# Tuning an antibody Fv against a nucleotidyl transferase domain

The surface this antibody covers is a patch of helices, strands and loops, where exposed aromatic side chains lie among acidic and basic ones. It belongs to a polymerase nucleotidyl transferase domain-containing protein from Arsenicibacter rosenii, and the sequence used may be a single domain of that protein. All structures and binding outcomes here are computed, so they are plausible estimates rather than measurements.

Target sequence: MPYGAVVLPPETVSEVFVWNEQRQRLWDSYLCFKRKLRDLLLVDCRYWIDGSFSTKKDNPGDIDIVVLIPYEEFTKNIDQLKLLRRSVADVDCYFVETFPPEHPRYNIAKADELTWYYFFRTDRRKRLKGFIEINW

Starting design: VH: EVQLQQSGVELVRAGSSVKMSCKASGYTLTDFAMNWVKQRPGQGLEWIGYNDPYYGLIAYNEKFKGKTTLTVDKSSSTAYMQLRSLTSEDSAVYFCARALGRISPGLLGYWGQGTTLTVSS VL: DIQMTQIPSSLSASLGDRVSISCRASQDISRYLNWYQQKPDGTIKLLIYFNRMLNSGVPSRFSGSGSGTDYSLTISNLEQEDIATYFCQQSFDDPYTFGGGTKLEIK

Predicted starting complex, target first:
């Protein structure tokens, strides 16, 4: 897998990373989460997928995601996003608020985004690795 | 550099109120949640609440909801916590703590030095 | 409220040792688990957040592990400056609760 974010359509992710029953269960949990989030926000978001799901491990225990949410949708839905985060088993979810480049808070939010990018780009031994980005 | 400078030692009478300050520098006060934490002598840490001026949200631990008021003054870059109807149980060190980032208001990235409150009868 | 149970309450070890502190949440907190260090002078700083992310300026001999409800802080190669009380905290849901603390002493 290439280093850094690999942008894939959802069908390619399922074809490449879902090769057994446990991985199918995690993928279904992610799709359940994505559906709930889409119903809440009425827009699609960028998703980063990391952890053992994005590796060759046969039986990962959970699926780690970062959801990059435009600041308008985050502000409108902050309480419901907290509830959603708790609503799907086996999905460990973290939110990142995003701003357009011209917004006064762009740099502060970008610093948060880069922190998660770096965290997902490295393993437990701080070596570089890839992770999956899904743009729905 | 982010710095949080708290007011010093407070000695107050039971039944009165106190308002503690937390002056922020090195960042814009309204961009991050400011939390408050209580530590009684020899005891652990207890989250009181936060004020997030950007979202206009204030959250309290239910134990403190009738006891405390959290405010900010944008012009002086200062957050405040008022405690009322003081008793000896309120004698503690109180910390202000700024959220590390914008998304997790309870993730306490930067801490003040603490204000020691002693309530006398 | 999410209860955080921290074990042990105190710990004595030698310089250069490796120690671990356990933290258990009463429900799944999805790695929203943070570790703080309180020095003897009372000052507090964030060590590790989201279970595994090392805060800026924190030595790499500090590490976090675990998931779900069971988490741990490991300090390798203990140094004199590590004399402190350590607290875990969940930031998953308010009220953002802390463990009871672990006082670390160097013998």
């Amino acid at each position: 897998m290439p280093y850094g974010a690999v942008v894939l359509p959802p069908e390619t992710v399922s074809e490449v990373f879902v090769w057994n029953e446990q991985r199918q269960r995690l993928w279904d949990s992610y799709l359940c989460f994505k559906r709930k989030l889409r119903d809440l926000l009425l827009v699609d978001c960028r998703y980063w997928i990391d952890g053992s799901f994005s590796t060759k491990k046969d039986n990962p225990g959970d699926i780690d995601i970062v959801v990059l949410i435009p600041y308008e949708e985050f502000t409108k839905n902050i309480d419901q996003l907290k509830l959603l985060r708790r609503s799907v088993a086996d999905v460990d979810c973290y939110f990142v608020e995003t701003f357009p480049p011209e917004h006064p808070r762009y740099n502060i939010a970008k610093a948060d985004e880069l922190t998660w990018y770096y965290f997902f780009r490295t393993d437990r031994r701080k070596r570089l690795k890839g992770f999956i980005e899904i743009n729905w | 550099e982010v710095q949080l400078q708290q007011s010093g030692v407070e000695l107050v009478r039971a039944g009165s109120s106190v308002k503690m300050s937390c002056k922020a520098s090195g960042y814009t006060l309204t961009d991050f949640a400011m939390n408050w934490v209580k530590q009684r002598p020899g005891q652990g840490l207890e989250w009181i609440g936060y004020n997030d001026p950007y979202y206009g949200l204030i959250a309290y631990n239910e134990k403190f909801k009738g006891k405390t008021t959290l405010t900010v003054d944008k012009s002086s870059s200062t957050a405040y916590m008022q405690l009322r109807s003081l008793t000896s149980e309120d004698s503690a060190v109180y910390f202000c703590a700024r959220a590390l980032g914008r998304i997790s208001p309870g993730l306490l990235g930067y801490w003040g030095q603490g204000t020691t409150l002693t309530v006398s009868s | 409220d999410i209860q955080m149970t921290q074990i042990p309450s105190s710990l004595s070890a030698s310089l250069g040792d490796r120690v671990s502190i356990s933290c258990r949440a009463s429900q799944d907190i999805s790695r929203y688990l943070n570790w703080y260090q309180q020095k003897p002078d009372g000052t507090i700083k964030l060590l590790i957040y989201f279970n595994r992310m090392l805060n800026s300026g924190v030595p790499s001999r500090f590490s976090g592990s675990g998931s779900g409800t069971d988490y741990s802080l490991t300090i390798s190669n203990l140094e004199q400056e590590d004399i402190a009380t350590y607290f875990c905290q969940q930031s998953f849901d308010d009220p953002y609760t802390f463990g009871g603390g672990t006082k670390l002493e160097i013998k």

Binder residues carry the prefix H: for the heavy chain or L: for the light chain, and target residues have no prefix. Numbering runs sequentially along each chain and follows no antibody scheme. Each variant is built on the current lead, initially the starting design, and compared with it.

## Variant 1: L:30 and L:53

The mutations are S to W at position L:30 and M to Y at position L:53. In CDR-L1, L:S30 hydrogen bonds to D92 and, through backbone, to Y94. In CDR-L2, L:M53 rests against the helix bearing T115, W116 and F119.

Predicted binding is far weaker, and the starting design stays the lead. The variant has no reliable placement on the target, so its contacts cannot be read. One or both rings may be too large for the space available.

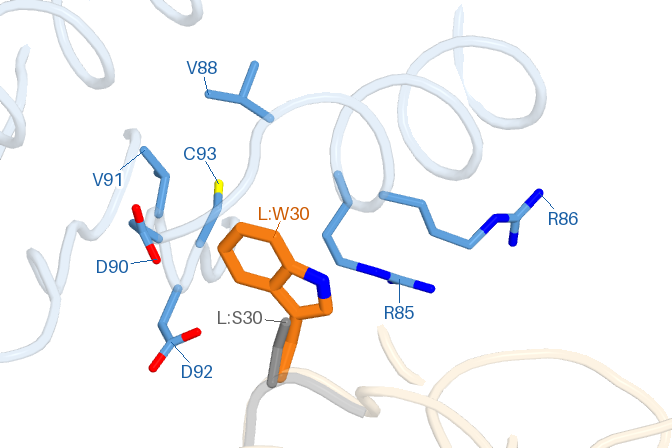
S to W at L:30 near R85, R86 and D92, with the variant overlaid on the earlier pose, the old side chain in gray, the new one in orange and target residues in blue. Each close-up shows one of several predicted models, with close polar atoms joined by dashes; a bond that most other predictions lack is treated as absent in the text.

## Variant 2: H:101 and L:32

This variant changes G to L at position H:101 in CDR-H3 and Y to L at position L:32 in CDR-L1. The glycine only grazes D112. The tyrosine lies against R85 and Y94 and hydrogen bonds to the backbone of C93.

The pair outperforms the starting design in silico and becomes the current lead. H:L101 packs against D112 and T115, while L:L32 retains only the Y94 contact. Elsewhere, H:Y55 settles against E97 and L:M53 reaches Y118. Filling the space beside the glycine is a plausible source of the gain, though the two mutations cannot be credited separately.

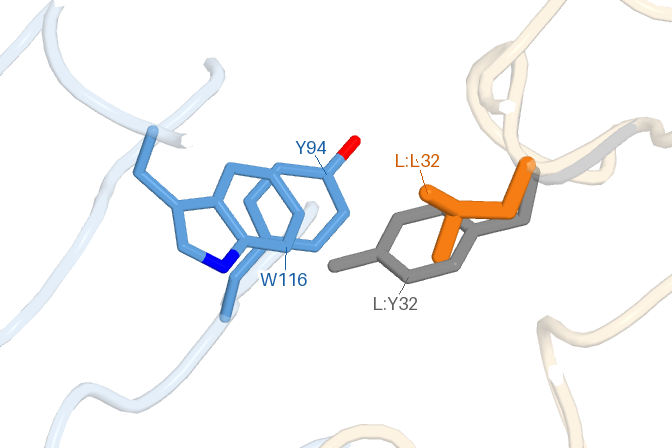
Y to L at L:32 beside Y94 and W116, with the old binder overlaid on the new pose.

## Variant 3: H:101

The only mutation is L to I at position H:101, where the leucine sits against D112 and T115.

This variant scores below the current lead, and leucine stays. The isoleucine merely brushes D112, T115 and W116, and neighboring H:R102 loses its backbone hydrogen bond to D112. Since the two residues are isomers, shape is the likely issue: isoleucine branches next to the backbone, which may shorten its useful reach and disturb the loop.

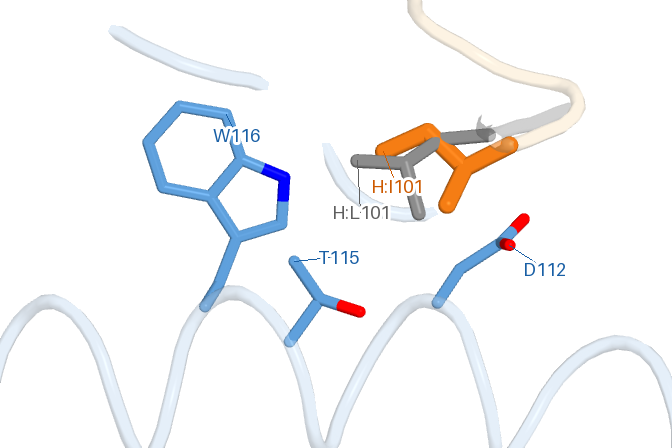
L to I at H:101, shown with D112, T115 and W116.

## Variant 4: H:101 and L:52

Here L to Y at position H:101 accompanies R to W at position L:52. The leucine contacts D112 and T115. L:R52, in CDR-L2, hydrogen bonds to the backbone of F119, T122 and D123 and to the T122 side chain, and lies against F119, D123 and R124.

Predicted binding is weaker, so neither mutation is kept. H:Y101 touches and hydrogen bonds to T115 but leaves D112. L:W52 packs against Y118, T122 and K126 with none of the arginine's hydrogen bonds. L:S30 also loses its backbone bond to Y94, and L:R31 its salt bridge to D64. The added aromatic surface apparently fails to repay these losses.

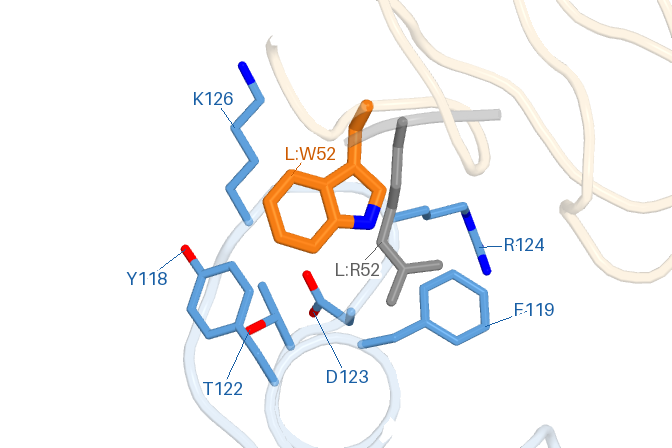
R to W at L:52, shown with Y118, F119, T122, D123, R124 and K126.

## Variant 5: H:102 and L:52

The mutations are R to W at position H:102 and R to K at position L:52. In CDR-H3, H:R102 forms a salt bridge with E97, packs against I108 and D112, and makes a backbone hydrogen bond to D112. L:R52 holds the stretch from F119 to R124.

The variant underperforms by a wide margin in silico and is dropped. H:W102 hydrogen bonds to E97, lies against R105 and I108, and keeps the backbone bond. L:K52 shifts to R124 and K126, abandoning F119, T122 and D123. Lysine preserves the charge but probably cannot reproduce the hydrogen bonding of arginine's broad guanidinium group. The tryptophan's bulk may also contribute.

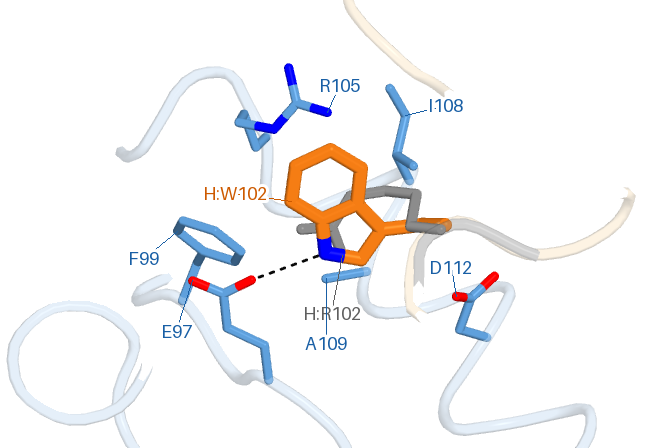
R to W at H:102 among E97, F99, R105, I108, A109 and D112.

## Variant 6: H:50 and L:50

This variant combines Y to H at position H:50 with F to Y at position L:50. H:Y50, in CDR-H2, is only in glancing contact with K82. L:F50, in CDR-L2, packs against W116 and F119.

It scores below the current lead, which is retained. H:H50 makes no stable contact, and L:Y50 keeps W116 but loses F119. H:Y54 gains hydrogen bonds to E97 and R105, while H:L101 loses T115 and H:R102 loses its backbone bond to D112. A hydroxyl may fit poorly on this aromatic patch, although the heavy-chain mutation could equally be responsible.

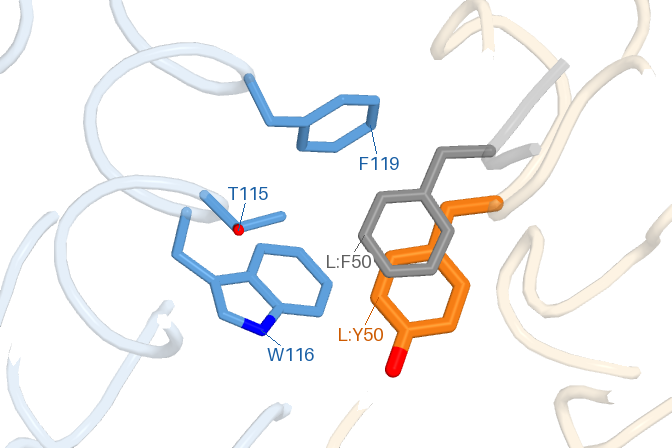
F to Y at L:50 next to T115, W116 and F119.

## Variant 7: H:102

The single mutation is R to S at position H:102. The arginine pairs with E97, lies along I108 and D112, and bonds to D112 through backbone.

Predicted binding is much stronger, and this becomes the current lead. H:S102 keeps the backbone bond and adds a side-chain hydrogen bond to D112, while H:D31 gains a backbone hydrogen bond to R105. The E97 salt bridge is evidently dispensable in the model. A small polar residue probably lets the loop seat more comfortably than arginine or tryptophan does. Removing a positive charge may help too, since the arginine sits close to R105 in the starting design.

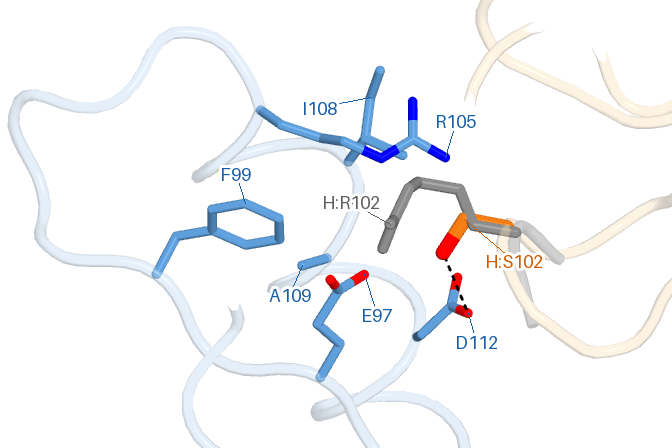
R to S at H:102, shown with E97, F99, R105, I108, A109 and D112.

## Variant 8: L:31 and L:51

The mutations are R to K at position L:31 in CDR-L1 and N to A at position L:51 in CDR-L2. The arginine forms a salt bridge with D64 and touches F119. The asparagine has no persistent target contact.

This variant scores above the current lead and replaces it. L:K31 gives up F119 but bridges both D64 and D92, and L:D28 no longer sits near the like-charged D62. Lysine's compact charged tip may fit better between the aspartates. L:A51 also stays clear of the target, but an indirect effect on loop shape cannot be excluded.

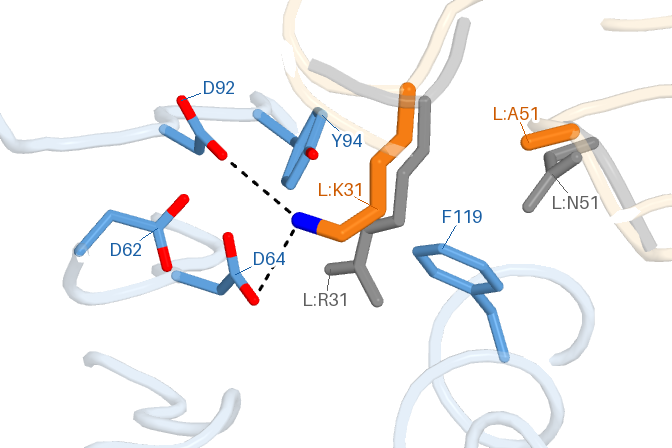
R to K at L:31 and N to A at L:51, shown with D62, D64, D92, Y94 and F119.

## Variant 9: L:49 and L:50

Y to F at position L:49 is paired with F to L at position L:50. The framework residue L:Y49 leans on T115, and L:F50 on W116 and F119.

Predicted binding is about the same, and the current lead stands. L:F49 and L:L50 touch the same partners as their predecessors. This suggests that nonpolar contact matters more here than the tyrosine hydroxyl or the phenylalanine ring.

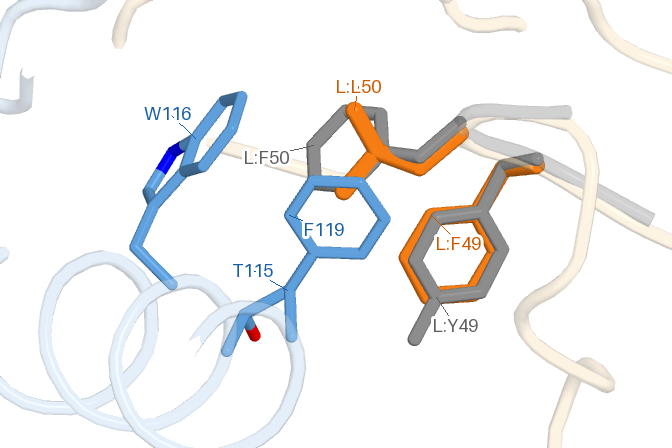
Y to F at L:49 and F to L at L:50 against T115, W116 and F119.

## Variant 10: L:50

F to L at position L:50 now appears alone, replacing the ring that contacts W116 and F119.

The variant scores level with the current lead and is not adopted. Leucine again reaches both aromatic residues, so an aliphatic side chain seems sufficient. Comparison with variant 9 also implies that the L:49 hydroxyl contributes little.

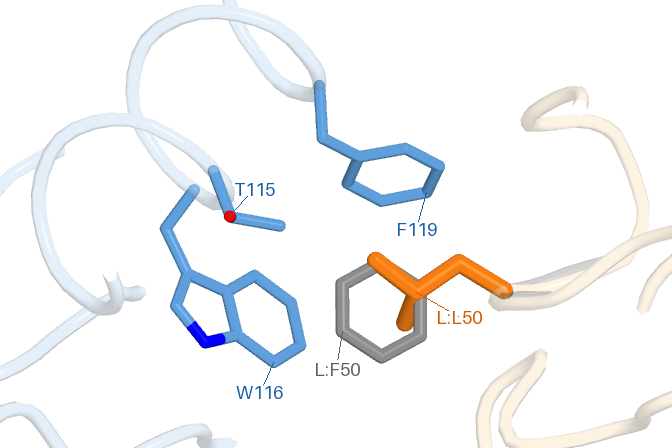
F to L at L:50, shown with T115, W116 and F119.

## Variant 11: L:93

The mutation is D to W at position L:93 in CDR-L3. The aspartate lies against R86 and forms a salt bridge with it.

There is essentially no change in silico, so aspartate stays. L:W93 spreads over K82, L83 and R86. Broader packing may roughly offset the lost charge pair.

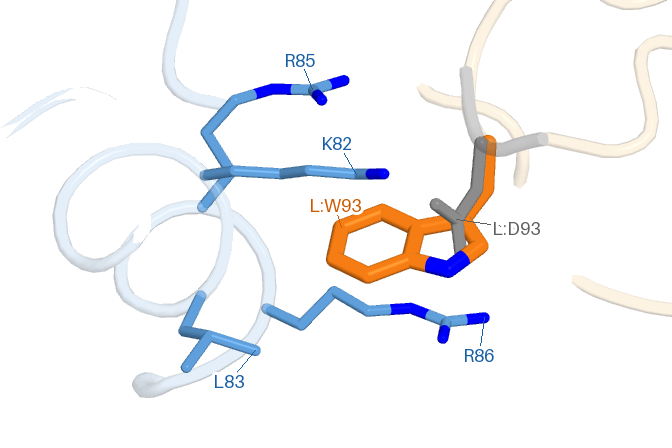
D to W at L:93 beside K82, L83, R85 and R86.

## Variant 12: H:55 and L:52

This variant changes Y to H at position H:55 and R to F at position L:52. In CDR-H2, H:Y55 packs against F74, I78 and E97 and hydrogen bonds to E97. L:R52 hydrogen bonds to F119, T122 and D123.

It underperforms the current lead in silico and is set aside. H:H55 keeps the E97 bond but loses the packing, while L:F52 touches F119 and T122 without hydrogen bonding. H:Y54 picks up F99. Each new residue does only part of its predecessor's job, and either could account for the decline.

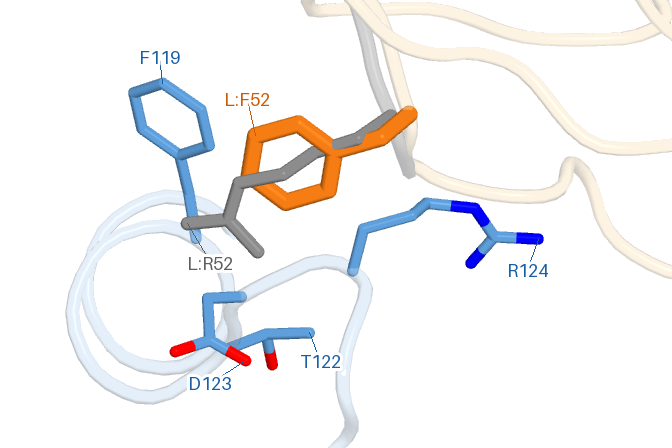
R to F at L:52 near F119, T122, D123 and R124.

## Variant 13: H:55 and L:28

The mutations are Y to Q at position H:55 and D to E at position L:28. The tyrosine covers F74 and I78 and bonds to E97. L:D28, in CDR-L1, sits near the similarly charged D92.

Predicted binding is weaker, and the lead is unchanged. H:Q55 only skims F74, T75, I78 and E97, and the longer L:E28 approaches D62 as well as D92. Lost ring packing and added repulsion are both plausible causes.

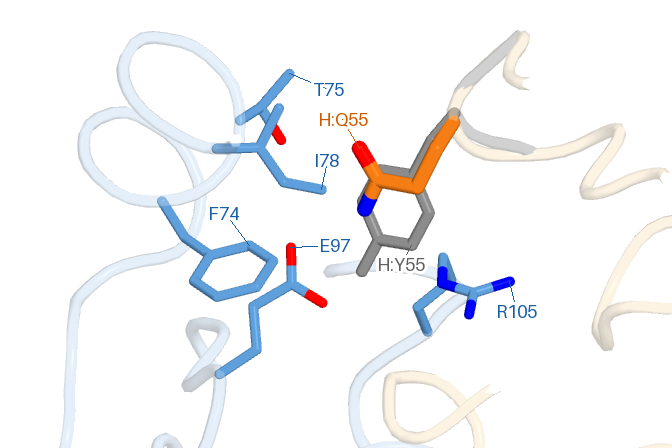
Y to Q at H:55, shown with F74, T75, I78, E97 and R105.

## Variant 14: L:28 and L:53

D to H at position L:28 comes with M to Y at position L:53. The aspartate lies close to D92, and the methionine rests on F119.

The pair scores below the current lead and is discarded. L:H28 replaces the like-charge encounter with a hydrogen bond to D92, but L:Y53 finds no lasting contact and H:L101 loses T115. Tyrosine at L:53 is the likelier problem, since it also appears in variant 1, though it is not tested alone.

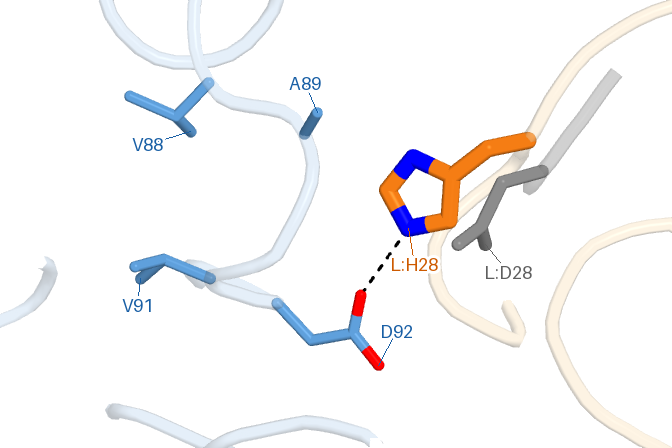
D to H at L:28 near V88, A89, V91 and D92.

## Variant 15: H:29 and L:52

The mutations are L to F at position H:29 in CDR-H1 and R to Y at position L:52. The leucine has no regular target contact, whereas the arginine hydrogen bonds to F119, T122 and D123.

Predicted binding is far weaker, and neither is carried forward. L:Y52 lies against the same residues without hydrogen bonds, and L:M53 gains T122. H:F29 still makes no steady contact, yet H:Y55 loses its packing against F74, I78 and E97. The larger residue may displace CDR-H2 from within the antibody, compounding the loss at L:52.

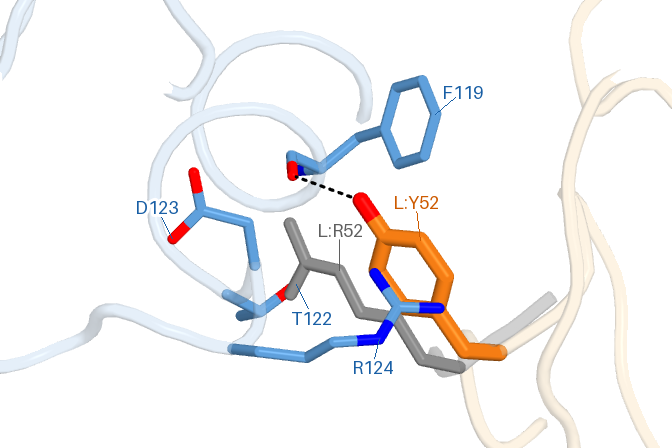
R to Y at L:52, shown with F119, T122, D123 and R124.

## Variant 16: L:52

R to H at position L:52 is the sole mutation. The arginine packs against F119 and D123 and hydrogen bonds to them and to T122.

The variant underperforms in silico, so arginine remains. L:H52 keeps only the packing against F119, and L:M53 gains T122. This isolated change supports the inference that arginine's reach and hydrogen bond donors matter, consistent with every other replacement here.

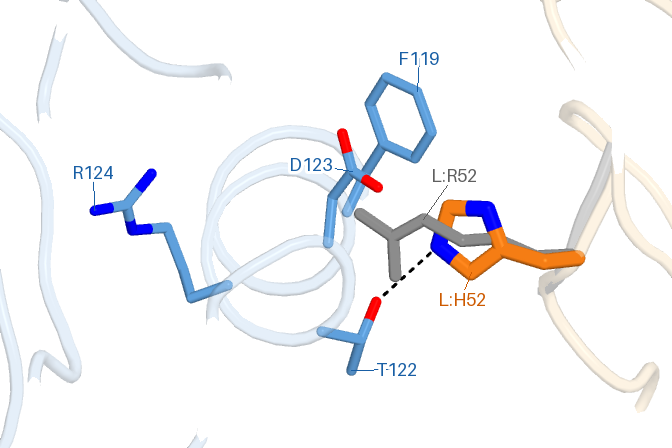
R to H at L:52 beside F119, T122, D123 and R124.

## The final design

The best design overall is variant 8, which scores far above the start and has a confidently predicted interface. It carries G to L at H:101, R to S at H:102, R to K at L:31, Y to L at L:32 and N to A at L:51.

Final sequence: VH: EVQLQQSGVELVRAGSSVKMSCKASGYTLTDFAMNWVKQRPGQGLEWIGYNDPYYGLIAYNEKFKGKTTLTVDKSSSTAYMQLRSLTSEDSAVYFCARALLSISPGLLGYWGQGTTLTVSS VL: DIQMTQIPSSLSASLGDRVSISCRASQDISKLLNWYQQKPDGTIKLLIYFARMLNSGVPSRFSGSGSGTDYSLTISNLEQEDIATYFCQQSFDDPYTFGGGTKLEIK

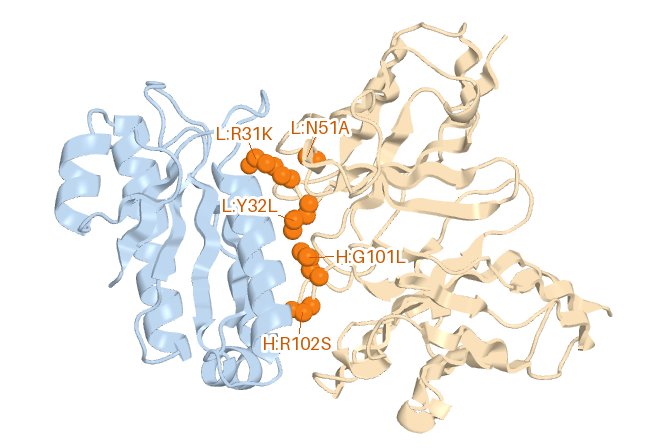
The whole final complex, with the target in pale blue, the binder in pale orange and side chains that differ from the start as orange spheres.

## What this target wants

Around D112 and T115, the predictions favor leucine at H:101 and a small polar residue at H:102, where serine gives the clearest single gain. Nearby, H:I103 packs against F74, F95 and V96, and H:D31 pairs with R105. At H:55 they favor tyrosine, which combines packing on F74 and I78 with a hydrogen bond to E97.

On the light chain, the predictions favor arginine at L:52 to hold the backbone of F119, T122 and D123. The preferred design also places lysine at L:31 between D64 and D92, serine at L:30 beside D92, and leucine at L:32 against Y94. Either phenylalanine or leucine at L:50 covers W116 and F119, and L:93 tolerates aspartate or tryptophan.

The predictions argue most directly against isoleucine at H:101, arginine at H:102 and histidine at L:52. Paired mutations give less certain warnings against other replacements at L:52, smaller polar residues at H:55, a longer acid at L:28, and large rings at L:30, L:53, H:29, H:101 or H:102.